Mutating a nanobody against DsrB from Rouxiella badensis

The starting design was a 126-residue nanobody that sat with its CDR3 along a strand of the target, the protein DsrB from Rouxiella badensis, and its CDR2 alongside. All structures and binding outcomes here were computed, with none measured. Numbering is sequential along each chain, without an antibody scheme.

Target: MGQIMKVNDLVTVKTDGGVRREGTVLEVETFYEGVMYLVALEDYPAGIWFFNESQSKDGTFVEPRDA

Starting nanobody: DVQLVESGGGLVQAGGSLRVSCAASGRTSSIATMGWFRQAPGKEREFVAAINWDGGSTYYADSVKGRFTISRDSAKNTVYLQMNSLKPEDTAVYYCAAPSRLIAGGTSHPRFYDYWGQGTQVTVSS

In silico complex, binder last:
């Protein structure tokens, strides 16, 4: 996992229900198990947390969008 | 603080059903996600199911999908795990858990759950 998104990056997020939404990274926390992102969404401007596991085979919850 | 208390565990024969409950008390208005984990002796705690912040999205481990159903009763601050078609390998202590932060994705990882119950034993005999 060489690519960690940064604060203010434009991203898409997947909820556990699988629908992707557009958002902006507000905070990044790095752990041994992966990277936790606080992502602002249109209806949640203060942000919601999403976790990208280092070893996930189900894809990532937070993915880059155009810069 | 939030306190979580599991109940409803017991002994059941293979193929049977059991419902475990998790009652939340304290500052429960800040809880939007609840998860169930289980631990068999000598094994690591494993994810079972979660119900997410939107009040309806559910997620299950592959080993229980189709057999277990997680649900929430907001009026009672209680989360349920209905376990059907039980197998001996489902034998474990079942724990409910809640994070202190709002998490909408990746809720299967125990690291991000801050509140844990004491556990309830479920034993499935053949």
């Amino acid at each position: 996992m060489g690519q960690i998104m940064k604060v203010n990056d434009l991203v898409t997020v997947k909820t556990d229900g699988g629908v992707r939404r557009e958002g902006t990274v507000l905070e990044v926390e790095t752990f041994y198990e992966g990277v936790m992102y606080l992502v602002a969404l249109e209806d949640y401007p203060a942000g919601i947390w999403f976790f990208n596991e280092s070893q996930s085979k189900d894809g990532t919850f937070v993915e880059p969008r155009d810069a | 603080d939030v306190q979580l208390v599991e109940s409803g565990g017991g002994l059941v024969q293979a193929g049977g059903s059991l419902r475990v409950s998790c009652a939340a008390s304290g500052r429960t208005s800040s809880i939007a996600t609840m998860g169930w984990f289980r631990q068999a002796p000598g094994k690591e705690r494993e994810f079972v199911a979660a119900i997410n912040w939107d009040g309806g999205s559910t997620y299950y481990a592959d080993s229980v999908k189709g057999r277990f159903t997680i649900s929430r009763d907001s009026a009672k601050n209680t989360v349920y795990l209905q376990m059907n078609s039980l197998k001996p390998e489902d034998t474990a202590v079942y724990y409910c858990a809640a994070p202190s932060r709002l998490i909408a994705g990746g809720t299967s990882h125990p690291r991000f759950y801050d509140y844990w119950g004491q556990g309830t034993q479920v034993t499935v005999s053949s």

The binder's Leu102, Ala104 and Gly105 paired backbone to backbone with the target's Trp49 and Phe51. Around them, binder side chains met both hydrophobic residues and acids on the target. Each step was compared with the parent, meaning the best design so far.

Step 1 was p.Arg101Pro + p.Phe112Asp. In CDR3, Arg101 had formed a salt bridge with the target's Glu29 and rested on Trp49, while Phe112 lay against the target's Phe31, Met36 and Phe51. Predicted binding underperformed the parent's, and no reliable pose emerged. Losing the charge pair or putting an acid on a hydrophobic patch could each explain that.

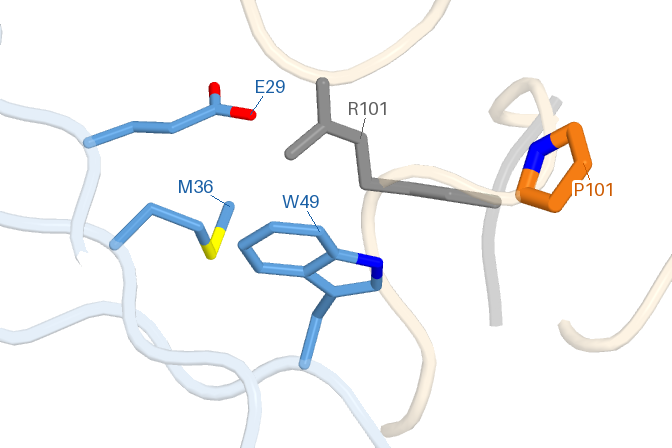
The p.Arg101Pro site, overlaid on the parent's pose, with target Glu29, Met36 and Trp49 (old side chain gray, new orange, target blue). Only one of the repeated predictions is pictured each time, with dashes for its possible hydrogen bonds; the text counts only contacts that most of the models share.

Step 2, p.Ser57Thr, changed a CDR2 serine with no consistent target contact. The variant was expected to bind about as well as the parent. Thr57 touched and hydrogen-bonded to the target's Asp16, apparently to little effect, and was not kept.

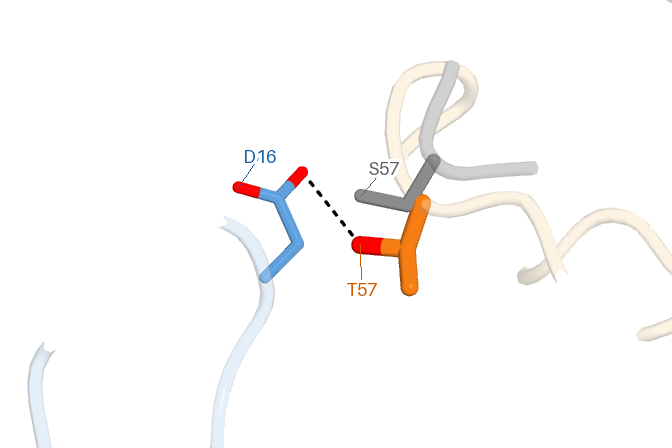
The p.Ser57Thr mutation beside target Asp16.

Step 3, p.Arg101Tyr, replaced only the arginine that met the target's Glu29 and Trp49. Predicted affinity went down, and the binder's placement was uncertain. Tyrosine can pack on tryptophan but cannot form a salt bridge, so the charge probably mattered.

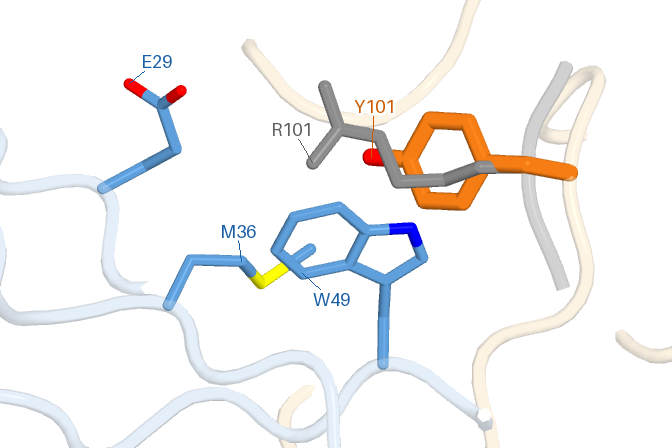
The p.Arg101Tyr mutation with target Glu29, Met36 and Trp49.

Step 4, p.Ile103Val, shortened a CDR3 side chain lying on the target's Trp49. With this change, modeled affinity held steady. Valine still reached Trp49, suggesting that the extra carbon had added little in this pose. The starting design remained the parent.

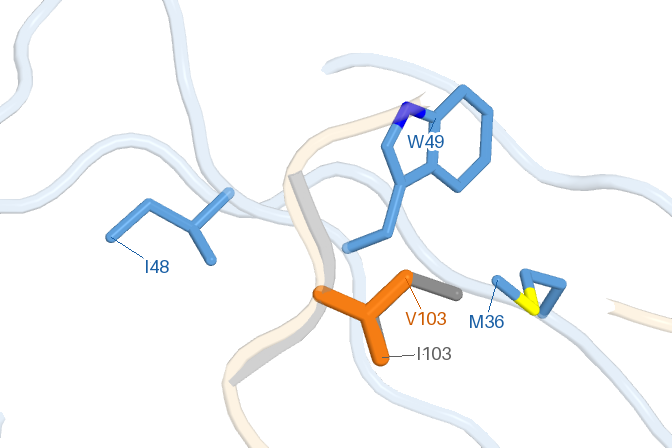
The p.Ile103Val mutation with target Met36, Ile48 and Trp49.

Step 5 was p.Gly55Ile + p.Gly106Tyr. Gly55 in CDR2 had no regular partner, and the backbone of Gly106 in CDR3 hydrogen-bonded to the target's Asp16. In the model, the pair appeared to enhance binding, and it became the parent. Tyr106 settled on the target's Phe61, while Ile55 only grazed the area around the target's Asp16 and Phe50. The pose shifted, bringing the binder's Tyr59 onto Phe61 too and breaking Gly105's backbone bond to the target's Phe51. Aromatic packing was a plausible gain, though neither mutation was tested alone.

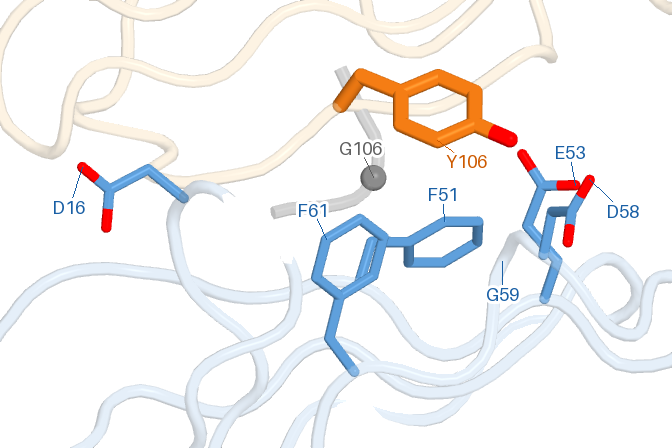
The p.Gly106Tyr mutation with target Asp16, Phe51, Glu53 and Phe61.

Step 6 was p.Ser57Thr + p.Ile103Leu. By now Ser57 touched the target's Asp16, and Ile103 its Met36 and Trp49. The prediction was for tighter binding, and both mutations were carried forward. Thr57 hydrogen-bonded to the backbone of the target's Gly17, and Leu103 added the target's Phe50 to its contacts. Leucine's different branching may have fitted better, but threonine's earlier neutral result came from another pose, so the credit could not be divided.

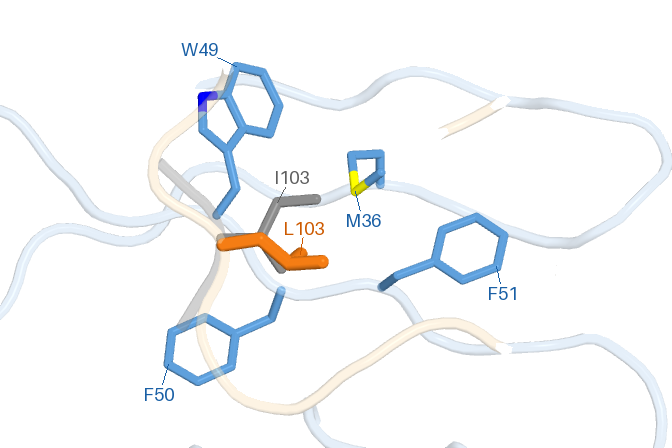
The p.Ile103Leu mutation with target Met36, Trp49, Phe50 and Phe51.

Step 7, p.Thr57Ile + p.Leu103Val, replaced the residue bonded to the target's Gly17 and the one spanning its Met36, Trp49 and Phe50. Computed binding fell far short of the parent's. Ile57, lacking a hydroxyl, merely leaned on the target's Thr15, and Val103 retained only Trp49. Valine had been tolerated in step 4, so either the lost hydrogen bond or a greater need for reach in this pose might have been responsible.

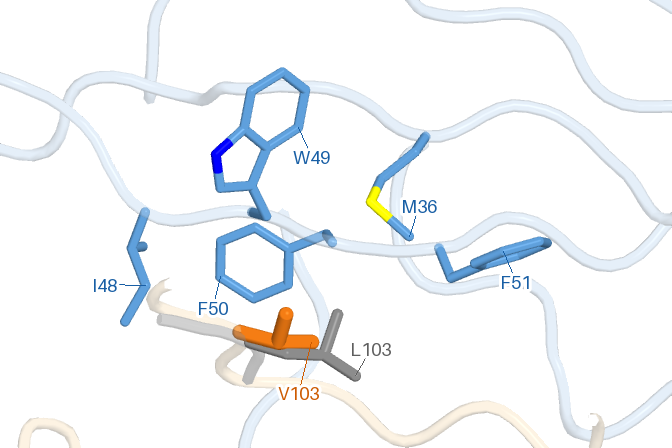
The p.Leu103Val mutation with target Met36, Trp49 and Phe50.

Step 8 was p.Ser108Asn + p.Phe112Leu, both in CDR3. Ser108 had hydrogen-bonded to the target's Glu53, and Phe112 covered its Phe31, Glu33, Met36 and Phe51. The variant was predicted to be much less able to bind, and it had no dependable pose. Leucine may have been too small for the patch, or asparagine a poor substitute for the serine hydroxyl.

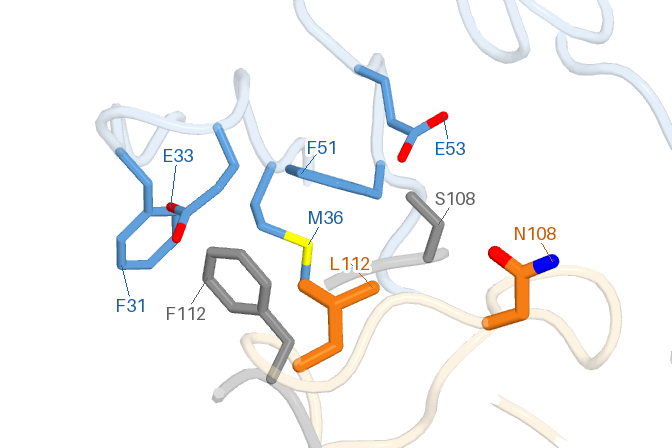
The p.Ser108Asn + p.Phe112Leu mutations with target Phe31, Met36, Phe51 and Glu53.

Step 9 was p.Leu103Thr + p.Pro110Gly. Leu103 lay on the target's Met36, Trp49 and Phe50, while Pro110 in CDR3 had no lasting contact. Predicted affinity dropped. Thr103 kept only Trp49, and Gly110 found no partner either. Reduced hydrophobic cover and a floppier loop were both possible causes.

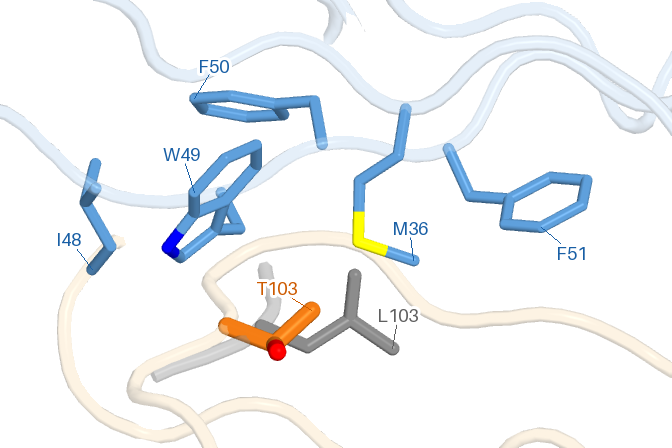
The p.Leu103Thr mutation with target Met36, Trp49 and Phe50.

Step 10, p.Ala104Asp, changed a residue that packed on the target's Ile48 and Phe50 and paired with its Trp49 backbone. Modeled affinity fell sharply. The pairing survived, but the pose shifted and Asp104 sat against Phe50, close to the target's Asp16. Despite a hydrogen bond to the Asp16 backbone, crowding like charges beside a hydrophobic ring was probably costly.

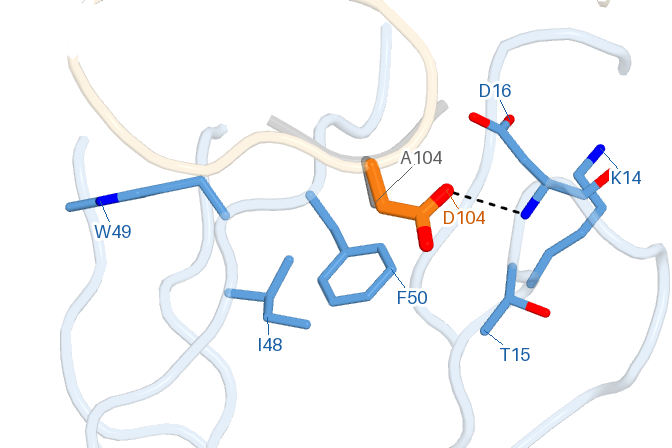
The p.Ala104Asp mutation with target Asp16, Ile48, Trp49 and Phe50.

Step 11, p.Tyr106Arg, exchanged the ring resting on the target's Phe61. In the model this appeared to impair binding severely. Arg106 still touched Phe61 but gained no salt bridge from the nearby acids, and the binder's Thr107 lost a hydrogen bond to the target's Glu53. The site seemed to favor an aromatic face over a flexible cation.

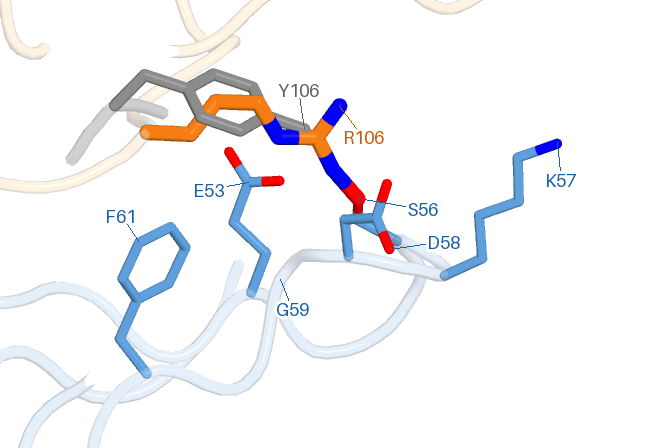
The p.Tyr106Arg mutation with target Glu53, Asp58 and Phe61.

Step 12 was p.Thr57Trp + p.Arg101Ile. Thr57 had bonded to the target's Gly17 backbone, and Arg101 had met its Glu29, Met36 and Trp49. Binding was predicted to be looser. Trp57 lay on the target's Thr15 and Asp16, and Ile101 kept Met36 and Trp49. Both polar links were gone, and hydrophobic contact apparently did not replace them.

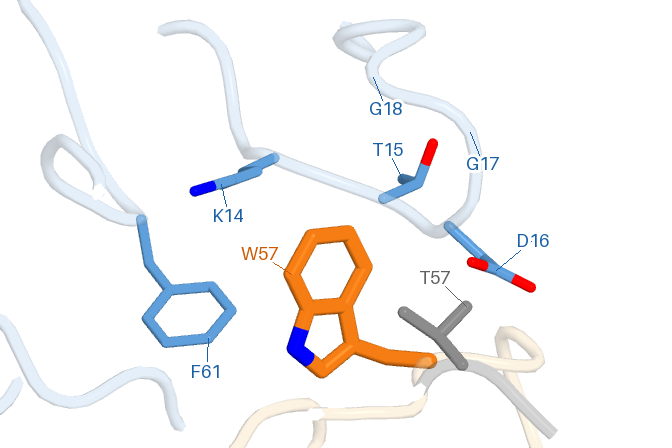
The p.Thr57Trp mutation with target Thr15, Asp16 and Gly17.

Step 13 was p.Ile55Asn + p.Leu102Tyr. Ile55 touched the target's Asp16, while Leu102 packed on its Tyr44 and Ile48 and paired with its Trp49 backbone. Predicted binding paralleled that of the parent, which was retained. Asn55 still met Asp16, and Tyr102 kept Ile48 and the backbone bond. Both positions seemed tolerant, unless the effects canceled.

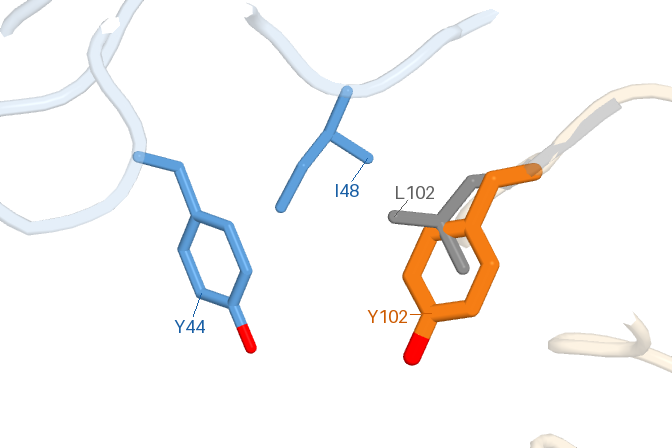
The p.Leu102Tyr mutation with target Tyr44 and Ile48.

Step 14, p.His109Ala, trimmed a CDR3 residue lying against the target's Glu33 and Glu53. The variant was expected to bind better and became the parent. Ala109 tucked against the target's Phe31 and Glu33. Elsewhere, the binder's Asn52 and Tyr106 gained hydrogen bonds to the target's Asp16 and Glu53 respectively, and its framework Lys65 formed a salt bridge with the target's Asp58. Removing bulk perhaps let the loop seat better, even though Leu103 lost the target's Met36 and Phe50.

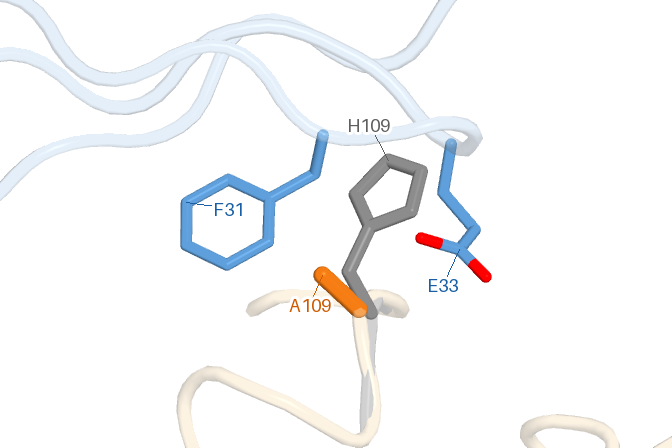
The p.His109Ala site with target Phe31 and Glu33, the old binder overlaid on the new pose.

Step 15 was p.Thr57Ser + p.Ser108Arg. Thr57 now hydrogen-bonded to the target's Asp16 backbone, and Ser108 to its Glu53. Computed affinity went down. Arg108 formed salt bridges with the target's Glu53 and Asp58, but the pose moved, Ser57 merely touched Asp16, and the binder's Asn52 and Lys65 lost their polar links. The new charge pairs apparently did not repay the disruption.

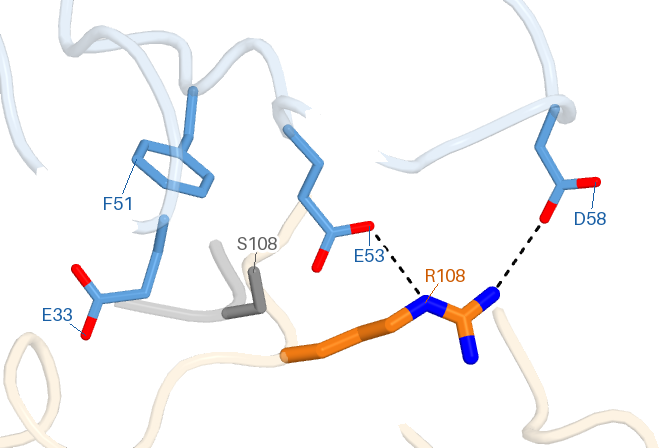
The p.Ser108Arg mutation with target Glu33, Phe51, Glu53 and Asp58.

Step 16, p.Gly105Val, added a side chain where the CDR3 backbone hydrogen-bonded to the target's Asp16. Predicted affinity fell steeply. Val105 packed on the target's Phe50, Phe51 and Phe61, but the pose shifted, and Asp16 lost its bond to this residue and its contacts with the binder's Asn52 and Ile55. There was probably too little room.

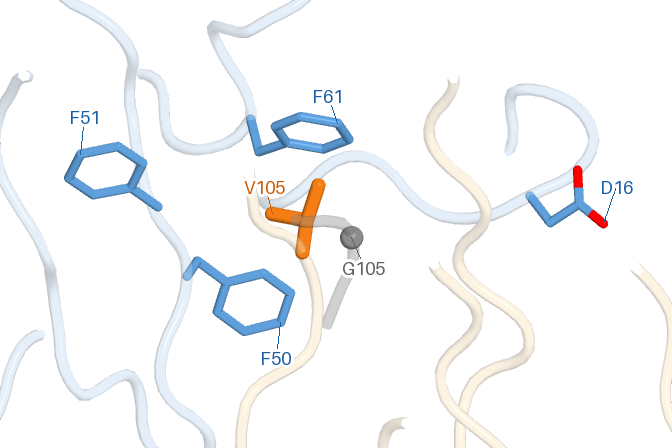
The p.Gly105Val mutation with target Asp16, Phe50, Phe51 and Phe61.

Step 17, p.Gly105Ala + p.Ser108Lys, changed the residues bonded to the target's Asp16 and Glu53 respectively. In the model, the pair appeared to weaken binding greatly. In a shifted pose, Ala105 touched the target's Phe61, and Lys108 ended up near the target's Lys57 instead of pairing with an acid. Crowding or charge repulsion could have contributed.

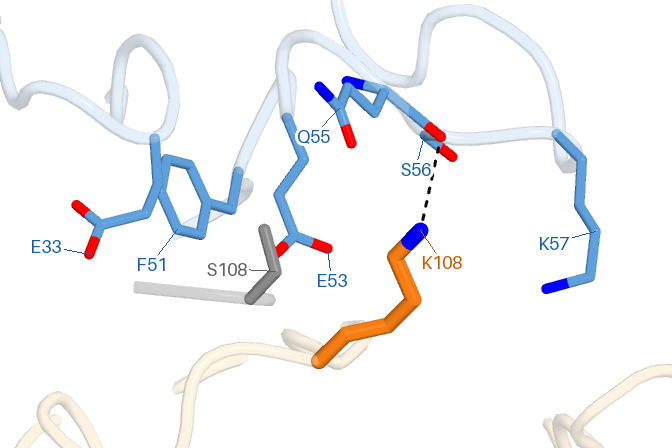
The p.Ser108Lys mutation with target Glu53, Gln55, Ser56 and Lys57.

Step 18 was p.Leu103Gln + p.Pro110Leu. Leu103 rested on the target's Trp49, and Pro110 now touched its Glu33. The prediction was for much looser binding. Gln103 stayed on Trp49, Leu110 found no stable partner, and the pose moved. A polar group on the tryptophan or the loss of proline's rigidity might explain it.

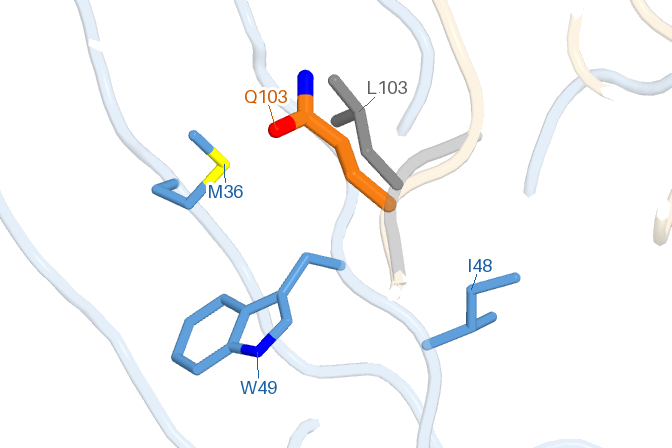
The p.Leu103Gln mutation with target Met36, Ile48 and Trp49.

Step 19, p.Gly105Ala, altered only the glycine bonded to the target's Asp16. Predicted binding lagged far behind the parent's. Ala105 touched the target's Phe61, the pose shifted, and the hydrogen bonds from the binder's Asn52 and Tyr106 to the target's Asp16 and Glu53 disappeared. Even a methyl seemed too much, whether for lack of space or because the loop needed glycine's backbone freedom. This mutation alone could have accounted for step 17.

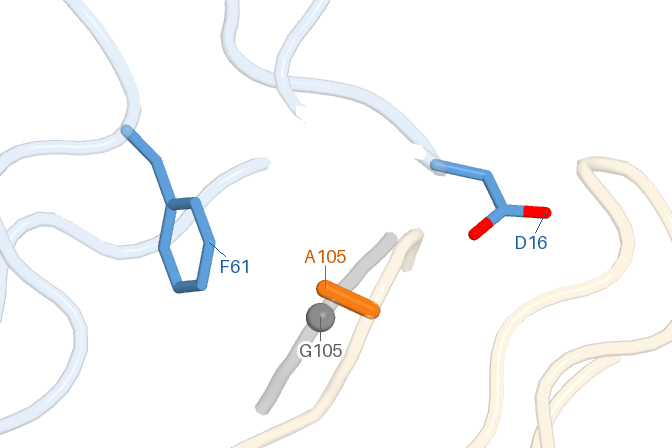
The p.Gly105Ala mutation with target Asp16 and Phe61.

The best design was therefore the one from step 14, carrying p.Gly55Ile + p.Ser57Thr + p.Ile103Leu + p.Gly106Tyr + p.His109Ala. It had a confidently modeled interface and was predicted to bind far better than the start.

Final nanobody: DVQLVESGGGLVQAGGSLRVSCAASGRTSSIATMGWFRQAPGKEREFVAAINWDIGTTYYADSVKGRFTISRDSAKNTVYLQMNSLKPEDTAVYYCAAPSRLLAGYTSAPRFYDYWGQGTQVTVSS

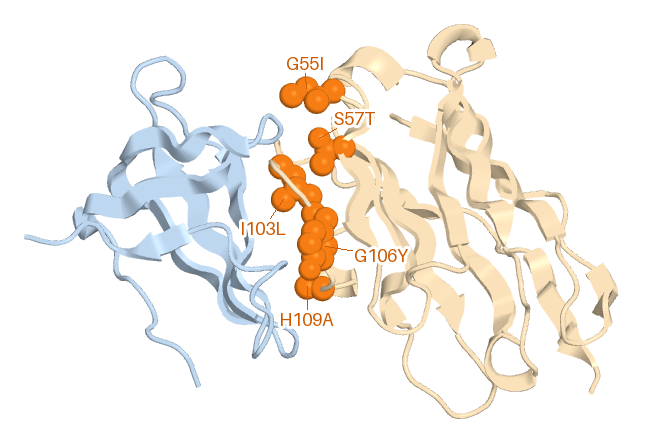
The final complex, with the target pale blue, the binder pale orange and side chains that differ from the start as orange spheres.

Overall, the predictions favored a CDR3 that paired with the target's Trp49 backbone through binder positions 102 and 104, with a small, uncharged alanine at 104 and glycine at 105. Around that core they favored Arg101 for the target's Glu29, an aromatic at 106 for its Phe61, and a small residue at 109. Support for the binder's Leu103 on Trp49, Phe112 on the target's Phe31 and Met36, and Pro110 in the loop came only from paired mutations. The same held for the small hydroxyl residues Thr57 and Ser108, which bonded to the target's Asp16 and Glu53. The side chains at binder positions 55 and 102 looked more forgiving.

The predictions disfavored an acid at binder position 104, any side chain tried at 105, and removing the charge at 101. Although the target face was acidic, adding positive residues at 106 or 108 brought no predicted gain, and new contacts often failed to compensate when neighboring hydrogen bonds were lost.